Researcher: The target is PITH domain-containing protein GA19395 from Drosophila pseudoobscura pseudoobscura: MPHGHSHDHGGCGHEATDVDHALEMGIEYSLYTKIDAENLECLNEETEGSGKTVFKPYESRQDMSKFVQSDADEELLFNIPFTGNIKLKGIIICGANDDSHPNKVKIFKNRPKMTFDDAKVKVDQEFELTRDPRGEIEYSPKVVNFSSVHHLTLYFPSNFGDDKTRIYYIGLRGEFSEAHYHGVTICNYEARANAADHKDKVFDGVGRAIQ

The starting minibinder is: GLEAFVRKYKAYTLDAAERRLERLIRKLEEKREEQGSLTPEQQRHLDAAIEMLAEVRALKEEERRSQ

The predicted pose of the binder on its target:
């Protein structure tokens, strides 16, 4: 029995044309315009600001002038805040057409300002990635677990064998609502009190040494 | 330098910076064993990481003495 009765990306078969056609209404499901880009973070990016440039229209996924490359090692971590609430339905990862393509992604929801050390905690979803420089494969997180997301962390711990990881496009697909998530006054205070945020800016005596 | 490294990795505690630098050094030394030598870029990263690790450890010792 084929999984993906509608030719959506059920893990086998990835006819690019069929996937594109089944996802073409995805222009209205594309989430990149809903990212709070000013507060997006990409850890270990070689060029400051390059990590946010990979969140672009699907049609621009092969724009080789917009990419992020890791700096000293292969790891990249994105902290992606949204301007409202999302239901995440799909992820597309276009890496370079070589061994610098990421081979795994670990996904955390609603944990803002994660660091690489924080990424050791229980992951909410992970995928083994195949090489997909043309963006023909969409990974489907478990919808019940990603139906109420205001922050998404994507951690890329490894690649296919290069000392650096290079990504050209990250496609986030799903539904967006402003559903008075802007109980913002309340959410802002809760976000600051979240356990995930409790320790940021608390320096063990080093804070005074920040020169 | 270390300030840029701290921002790039969000390694805002001395312990976090130390762990990240030690990891980077280990990775580069392993790469040297695999390749027989490092590229100039890899060597620059290794040299910078060693220097920054020494700086972090000096700061930790300074903090310990001031308690």
């Amino acid at each position: 029995m084929p999984h993906g009765h509608s030719h959506d990306h059920g893990g086998c078969g990835h006819e690019a044309t069929d996937v594109d056609h089944a996802l073409e209404m995805g222009i209205e499901y594309s989430l990149y315009t809903k990212i709070d880009a000013e507060n997006l973070e990409c850890l270990n990016e070689e060029t400051e600001g390059s990590g946010k440039t990979v969140f672009k229209p699907y049609e621009s996924r092969q724009d080789m002038s917009k990419f992020v490359q890791s700096d000293a090692d292969e790891e990249l971590l994105f902290n992606i805040p949204f301007t409202g609430n999302i239901k995440l339905k799909g992820i597309i990862i276009c890496g370079a057409n070589d061994d610098s393509h990421p081979n795994k992604v670990k996904i955390f929801k609603n944990r803002p300002k994660m660091t690489f050390d924080d990424a050791k905690v229980k992951v909410d979803q992970e995928f083994e990635l195949t090489r997909d420089p043309r963006g023909e494969i969409e990974y489907s997180p478990k919808v019940v677990n990603f139906s109420s997301v205001h922050h998404l962390t994507l951690y890329f711990p490894s690649n296919f064998g290069d000392d650096k990881t290079r990504i050209y496009y990250i496609g986030l697909r799903g539904e967006f609502s402003e559903a008075h998530y802007h109980g913002v006054t309340i959410c802002n205070y809760e976000a600051r009190a979240n356990a995930a945020d409790h320790k940021d800016k608390v320096f063990d005596g080093v804070g005074r040494a920040i020169q | 330098g270390l300030e840029a490294f701290v921002r790039k990795y969000k390694a805002y505690t001395l312990d976090a910076a130390e762990r990240r630098l030690e990891r980077l050094i280990r990775k580069l030394e392993e790469k040297r064993e695999e390749q027989g030598s490092l590229t100039p870029e890899q060597q620059r990263h290794l040299d910078a990481a060693i220097e920054m690790l020494a700086e972090v450890r000096a700061l930790k010792e300074e903090e310990r003495r001031s308690q």

Modeller: All structures and binding outcomes here are computed predictions, not assay measurements.

Researcher: What do the binder mutations Lys10→His and Glu41→Trp do?

Modeller: The binder's loop residue Lys10 touches target Leu43 and salt-bridges target Glu41; its own Glu41, in helix 3, pairs with target Lys164. The mutant underperforms in silico. His10 keeps both neighbours, but Trp41 lies against target Asp71. Losing both salt bridges and binder Lys8's backbone hydrogen bond to target Asn44 may be responsible.

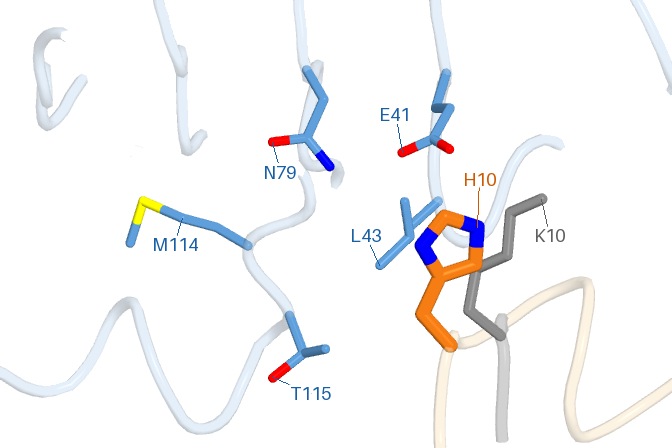
Binder Lys10→His near target Glu41 and Leu43, with the old side chain gray, the new orange and target residues blue. These views use one predicted model apiece and draw its polar contacts as dashes; the discussion ignores those that don't recur across predictions.

Researcher: And Lys10→Arg with Ala11→Val?

Modeller: Unlike Lys10, Ala11 has no stable partner. Computed binding is about level. Arg10 retains the bridge to target Glu41, plausibly substituting for lysine, while Val11 grazes target Phe203.

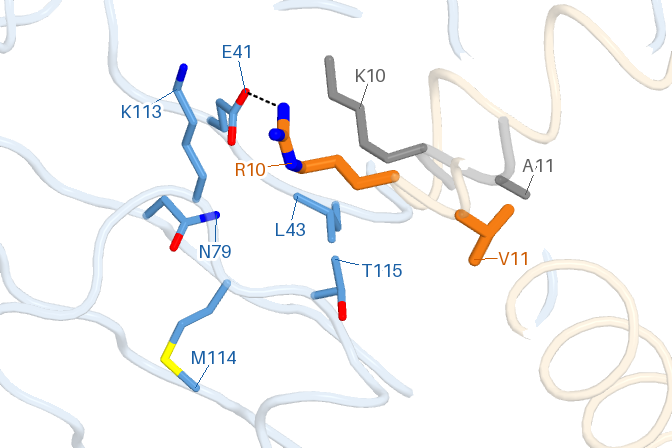
Binder Lys10→Arg and Ala11→Val near target Glu41, Leu43 and Lys113.

Researcher: What about Lys10→Ala with Gln42→Asn?

Modeller: Lys10 holds that same bridge, and helix 3's Gln42 hydrogen-bonds to target Asp163. The modelled interface improves, making this the parent for further mutations. Ala10 touches target Leu43 and Asn42 keeps the hydrogen bond. A small loop residue may matter more than the bridge, though neither mutation is isolated.

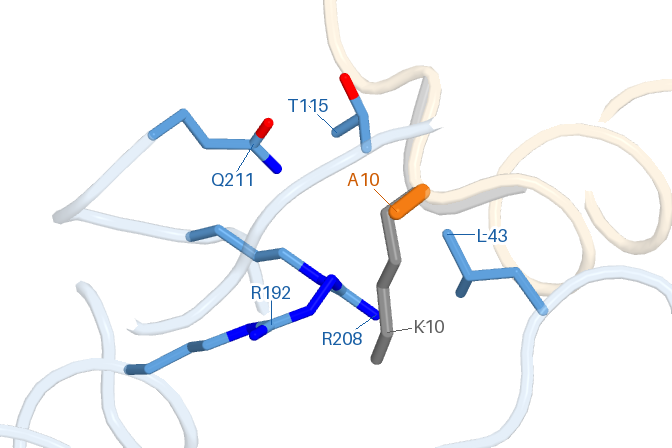
Binder Lys10→Ala near target Leu43 and Thr115, with the old binder overlaid on the new pose.

Researcher: How do Ala10→Gly and Gln35→Arg fare?

Modeller: Ala10 rests on target Leu43; helix 2's Gln35 has no steady partner. The mutant roughly matches the parent in silico. In a shifted pose, Arg35 bridges to target Asp163 while Gly10 only brushes Leu43, so gain and loss may cancel.

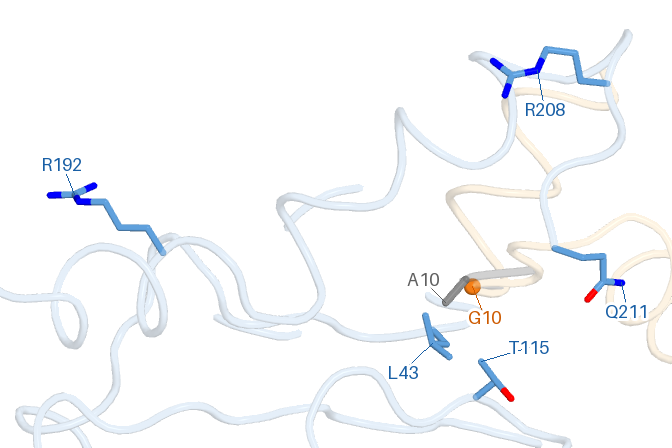
Binder Ala10→Gly near target Leu43 and Thr115.

Researcher: And Ala10→Tyr with Arg20→Asn?

Modeller: Ala10 meets target Leu43, while helix 2's Arg20 bridges target Asp73 and Glu75 and leans on Phe116. Computed binding goes down sharply. The binder sits differently, with Tyr10 on target Asn44 and Phe116, and Asn20 bonding to target Thr115 and Asp117. Added loop bulk and lost charge pairing could both contribute.

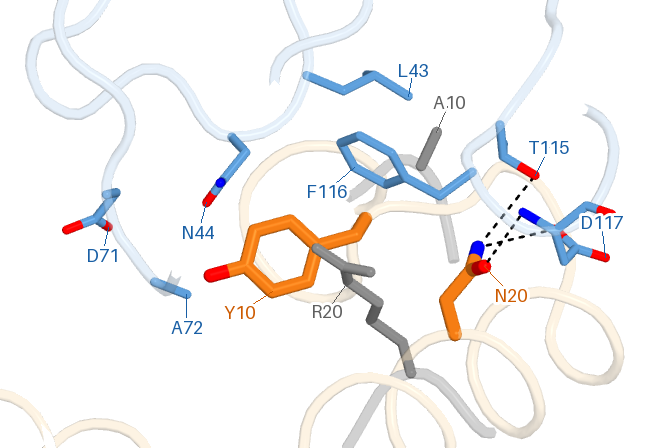
Binder Arg20→Asn and Ala10→Tyr near target Asn44, Phe116 and Asp117.

Researcher: What of Leu24→Asn, Glu41→Asp and His45→Tyr?

Modeller: Helix 2's Leu24 covers target Ala72 and Asp73. On helix 3, Glu41 pairs with target Lys164, and His45 touches target Asp71 and Ala72. The mutant underperforms badly in silico. No reliable pose emerges, so disrupted packing around Ala72 is only a guess.

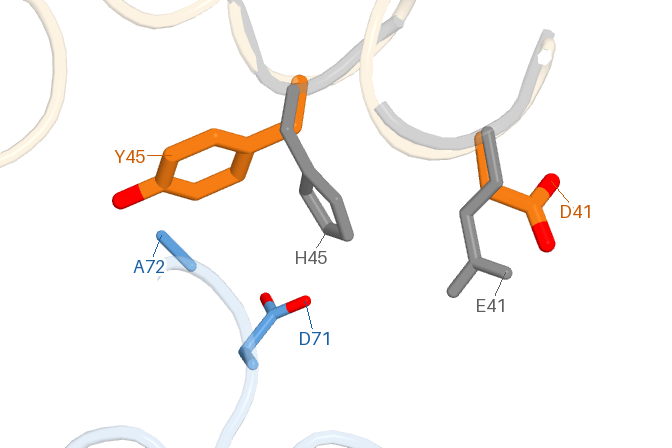
Binder His45→Tyr and Glu41→Asp near target Asp71 and Ala72, with the parent overlaid on the new pose.

Researcher: And Ala10→Gln with Ala11→Val?

Modeller: These alanines touch target Leu43 and, faintly, Phe203, respectively. The pair is expected to hurt. Gln10 still reaches Leu43, but the pose shifts and binder Val6 and Leu14 leave Phe203. Val11 appeared in a neutral mutant earlier, which casts suspicion on glutamine's size.

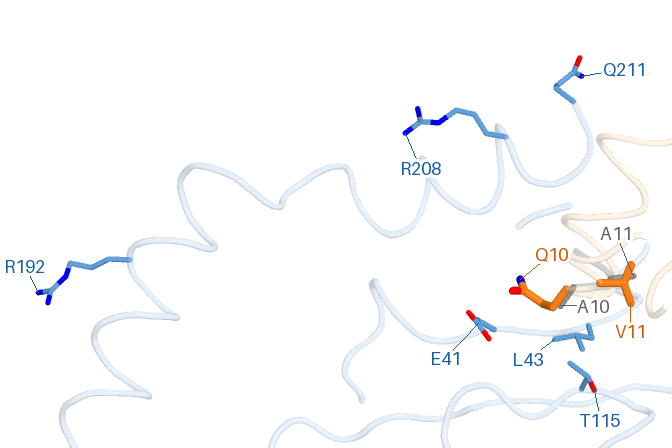
Binder Ala10→Gln and Ala11→Val near target Leu43 and Thr115.

Researcher: What happens with Ala10→Leu and Arg32→Leu?

Modeller: Ala10 sits against target Leu43; helix 2's Arg32 has no lasting contact. Computed binding goes far down, leaving no dependable pose. Crowding at position 10 is plausible but unproven.

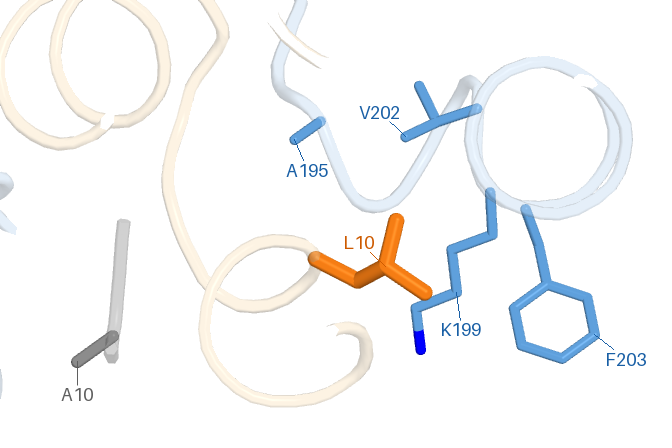
Binder Ala10→Leu near target Lys199 and Phe203, with the parent overlaid on the new pose.

Researcher: And Tyr12→Arg with Lys31→Gly?

Modeller: The loop's Tyr12 skims target Asp200 and Phe203, and helix 2's Lys31 bridges target Asp163. The modelled interface deteriorates severely. Placement is too uncertain to read contacts, though glycine removes a charge and could weaken the helix.

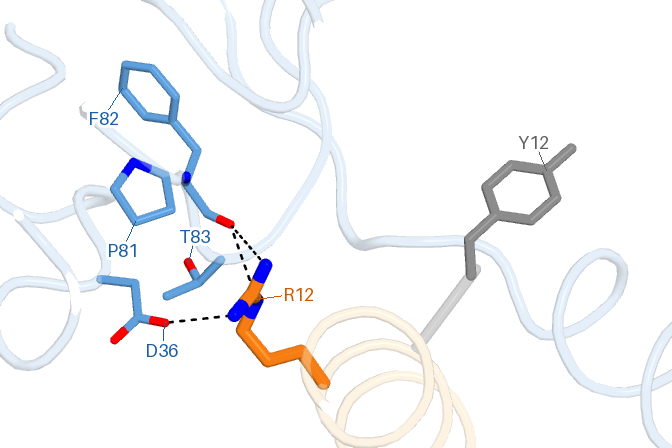
Binder Tyr12→Arg near target Asp36 and Phe82, with the parent overlaid on the new pose.

Researcher: How about Tyr9→Ile with His45→Tyr?

Modeller: Helix 1's Tyr9 hydrogen-bonds to target Asn44 and touches Phe116; His45 lies on target Asp71 and Ala72. This is expected to hurt greatly. The pose changes, Ile9 loses steady contact, and Tyr45 keeps only Ala72. Losing Tyr9's ring and hydroxyl may matter, but Tyr45 now features in two steep declines.

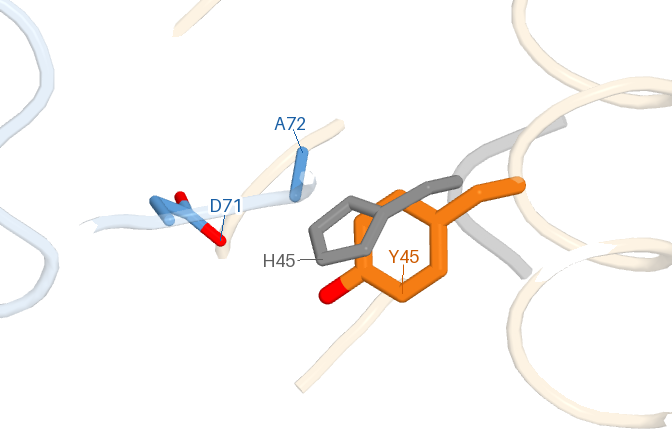
Binder His45→Tyr near target Asp71 and Ala72.

Researcher: And Arg20→Lys with Arg23→Glu?

Modeller: Both helix 2 arginines bridge target Glu75, and Arg20 also reaches target Asp73 and Phe116. Computed binding hardly moves. Lys20 keeps both bridges, suggesting positive charge suffices there. Glu23 faces those same acids, but the shifted pose adds contacts elsewhere that may compensate.

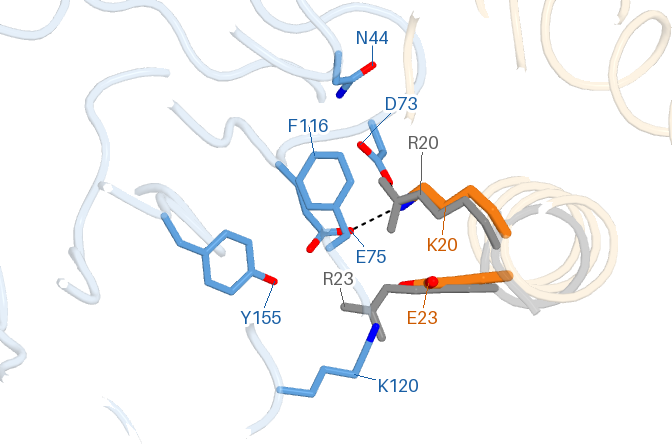
Binder Arg20→Lys and Arg23→Glu near target Asp73, Glu75 and Lys120.

Researcher: What do Glu3→Ala, Glu29→Arg and Glu51→Arg do?

Modeller: These sites, one per helix, have no steady target partners. The mutant performs like the parent in silico. Although the pose shifts, the replacements also stay unengaged, which probably explains the tolerance.

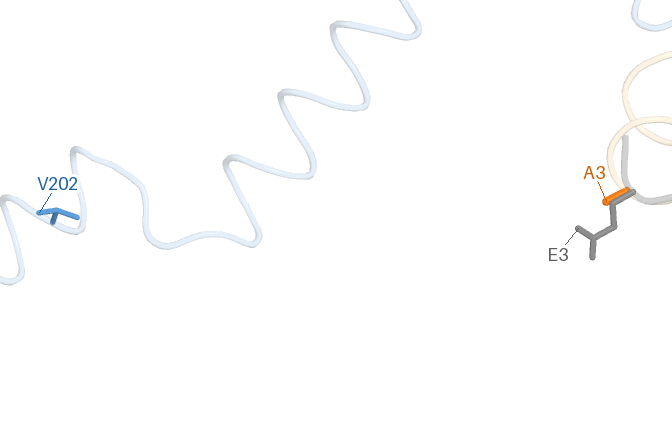
Binder Glu3→Ala near target Val202.

Researcher: And Glu3→Ala with Glu30→Gly and Lys60→Arg?

Modeller: Again there is one per helix, none engaging the target. Computed binding stays about the same. The new residues find no partners, and a shift costs binder Glu41 its bridge to target Lys164, suggesting that bridge is dispensable.

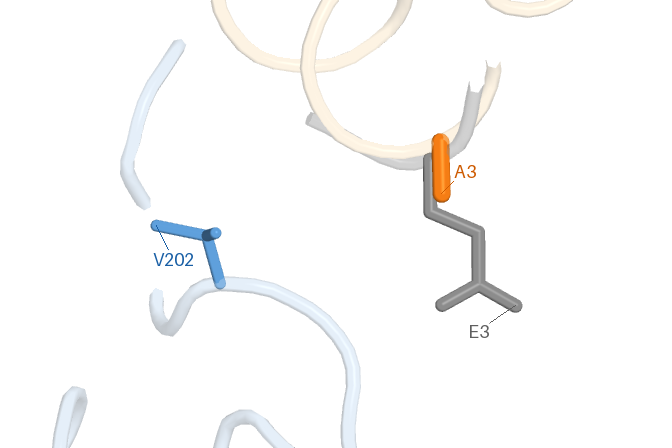
Binder Glu3→Ala beside target Val202.

Researcher: What about Tyr12→Phe with Leu24→Arg?

Modeller: Tyr12 grazes target Asp200 and Phe203, while Leu24 covers target Ala72 and Asp73. The mutant underperforms heavily in silico. Phe12 finds target Val202 and Arg24 bridges Asp73, but the pose shifts and binder Lys8 loses contacts with target Asn44 and Glu45. An extra salt bridge apparently cannot offset the disturbed fit.

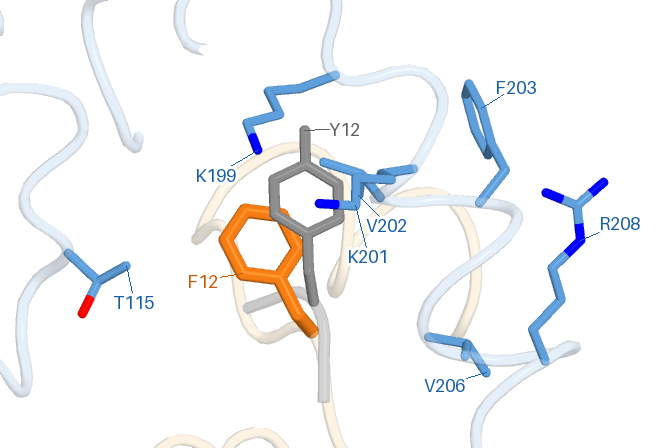
Binder Tyr12→Phe near target Val202 and Phe203.

Researcher: And Val6→Ala, Gln35→Arg and Glu55→Arg?

Modeller: Helix 1's Val6 touches target Phe203; Gln35 and helix 3's Glu55 lack partners. Computed binding goes up, and this becomes the parent. Only Arg35 makes a steady contact, bridging target Asp163. That may help, but it brought no net gain alongside Gly10, so credit remains uncertain.

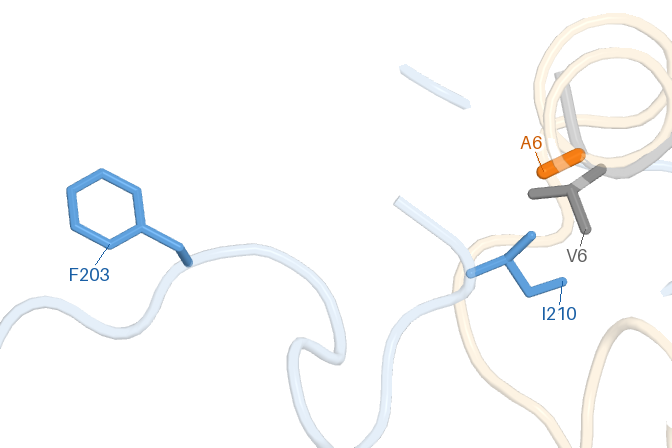
Binder Val6→Ala near target Phe203 and Ile210.

Researcher: How do Glu3→Ala, Arg23→Ala and Asn42→Gln fare?

Modeller: Glu3 is free, Arg23 bridges target Glu75, and Asn42 bonds to target Asp163. The set is expected to make little difference. The pose shifts, Gln42 keeps the hydrogen bond and Ala23 loses the bridge, again suggesting Arg23 is optional.

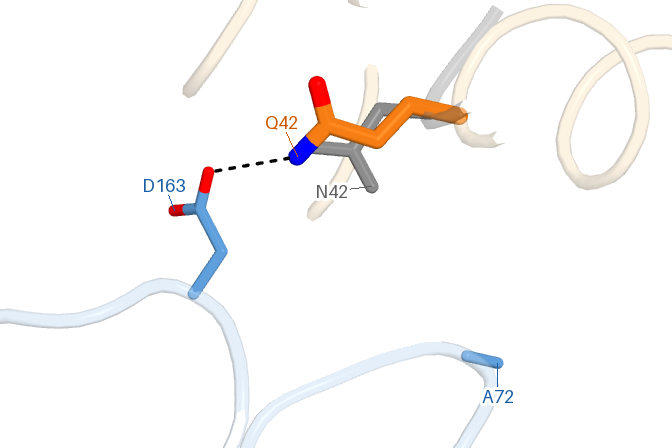
Binder Asn42→Gln near target Ala72 and Asp163.

Researcher: And Ala10→Leu with Ala11→Tyr?

Modeller: Ala10 now touches target Leu43 and Thr115; Ala11 has no firm contact. The modelled interface deteriorates drastically, with no trustworthy pose. Both Leu10 mutants behave this way, consistent with limited room at the loop.

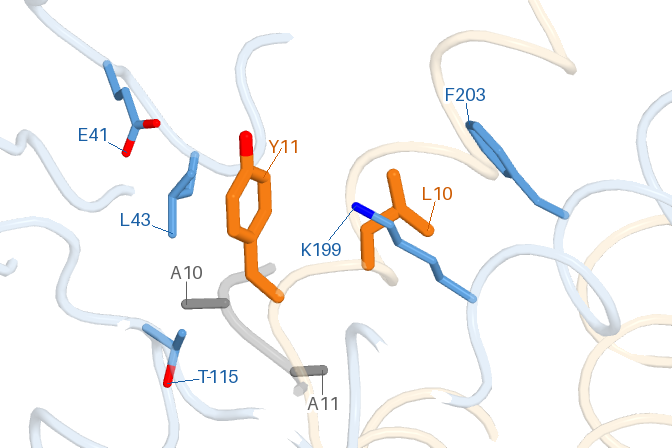
Binder Ala10→Leu and Ala11→Tyr near target Leu43 and Thr115, with the parent overlaid on the new pose.

Researcher: What of Leu28→Phe with Glu41→Asp?

Modeller: Helix 2's Leu28 brushes target Ala72. Binder Glu41 bridges target Lys164 but lies near target Glu46. The mutant slightly outperforms the parent in silico and replaces it. Phe28 still only brushes Ala72, Asp41 keeps the bridge, and binder His45 gains a hydrogen bond to target Asp71. The shorter acid may ease repulsion from Glu46, though its effect is not isolated.

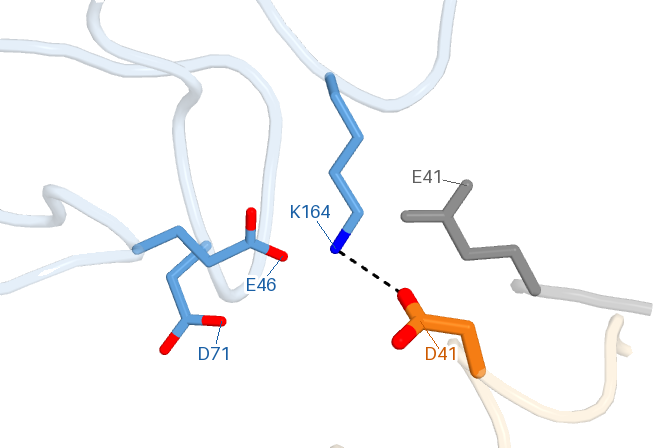
Binder Glu41→Asp near target Glu46, Asp71 and Lys164.

Researcher: And Ala11→Asn with Glu34→Arg?

Modeller: Ala11 lightly touches target Phe203; helix 2's Glu34 is unengaged. Computed binding probably goes down, so the parent stays. Arg34 remains free, while Asn11 bonds to target Glu41 and Lys201. The pose shifts, and binder Lys8 and Tyr9 lose their hydrogen bonds to target Asn44, perhaps a poor exchange.

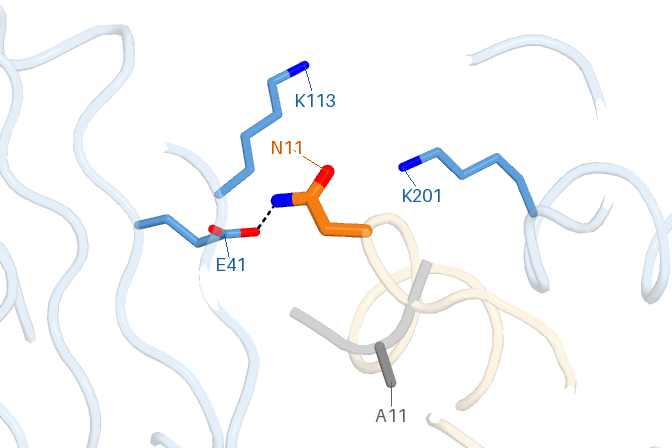
Binder Ala11→Asn near target Glu41 and Lys201, with the parent overlaid on the new pose.

Researcher: Which design is best overall?

Modeller: The one carrying Val6→Ala, Lys10→Ala, Leu28→Phe, Gln35→Arg, Glu41→Asp, Gln42→Asn and Glu55→Arg. It far outperforms the start in silico, with a confidently predicted interface: GLEAFARKYAAYTLDAAERRLERLIRKFEEKREERGSLTPDNQRHLDAAIEMLARVRALKEEERRSQ

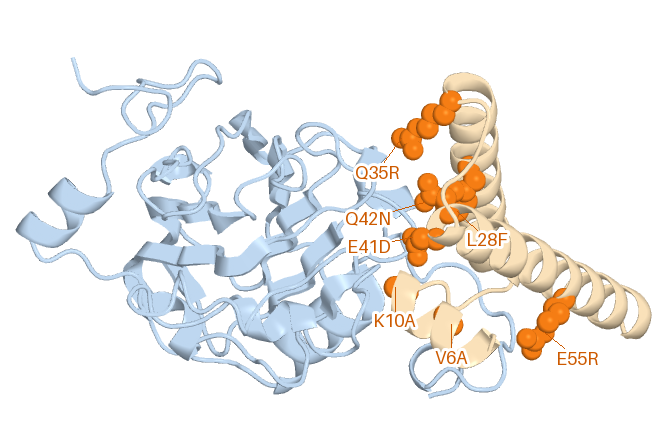
The whole complex, with the target pale blue, the binder pale orange and side chains differing from the start as orange spheres.

Researcher: So what does this target want from a binder?

Modeller: The predictions favor positive side chains facing its acidic loops: binder Arg20 and Lys27 toward target Asp73 through Glu75, and binder Lys31 and Arg35 toward target Asp163. Binder Arg19 also pairs with target Asp117. Around target Asp71 and Ala72, they favor keeping the binder's hydrophobic Leu24 and hydrogen-bonding His45. Nearby, a short acid at binder position 41 suits target Lys164, and either amide at 42 reaches Asp163.

They also favor binder Lys8 and Tyr9 bonded to target Asn44, a small residue such as alanine at 10 against target Leu43, and nonpolar binder Leu2, Ala6 and Leu14 around target Phe203. Since the mutations come in groups, individual preferences remain inferences. The changes to avoid appear to be bulk at binder position 10, tyrosine at 45, polar or charged residues at 24, loss of positive charge at 20, and new contacts won at the expense of those with target Asn44.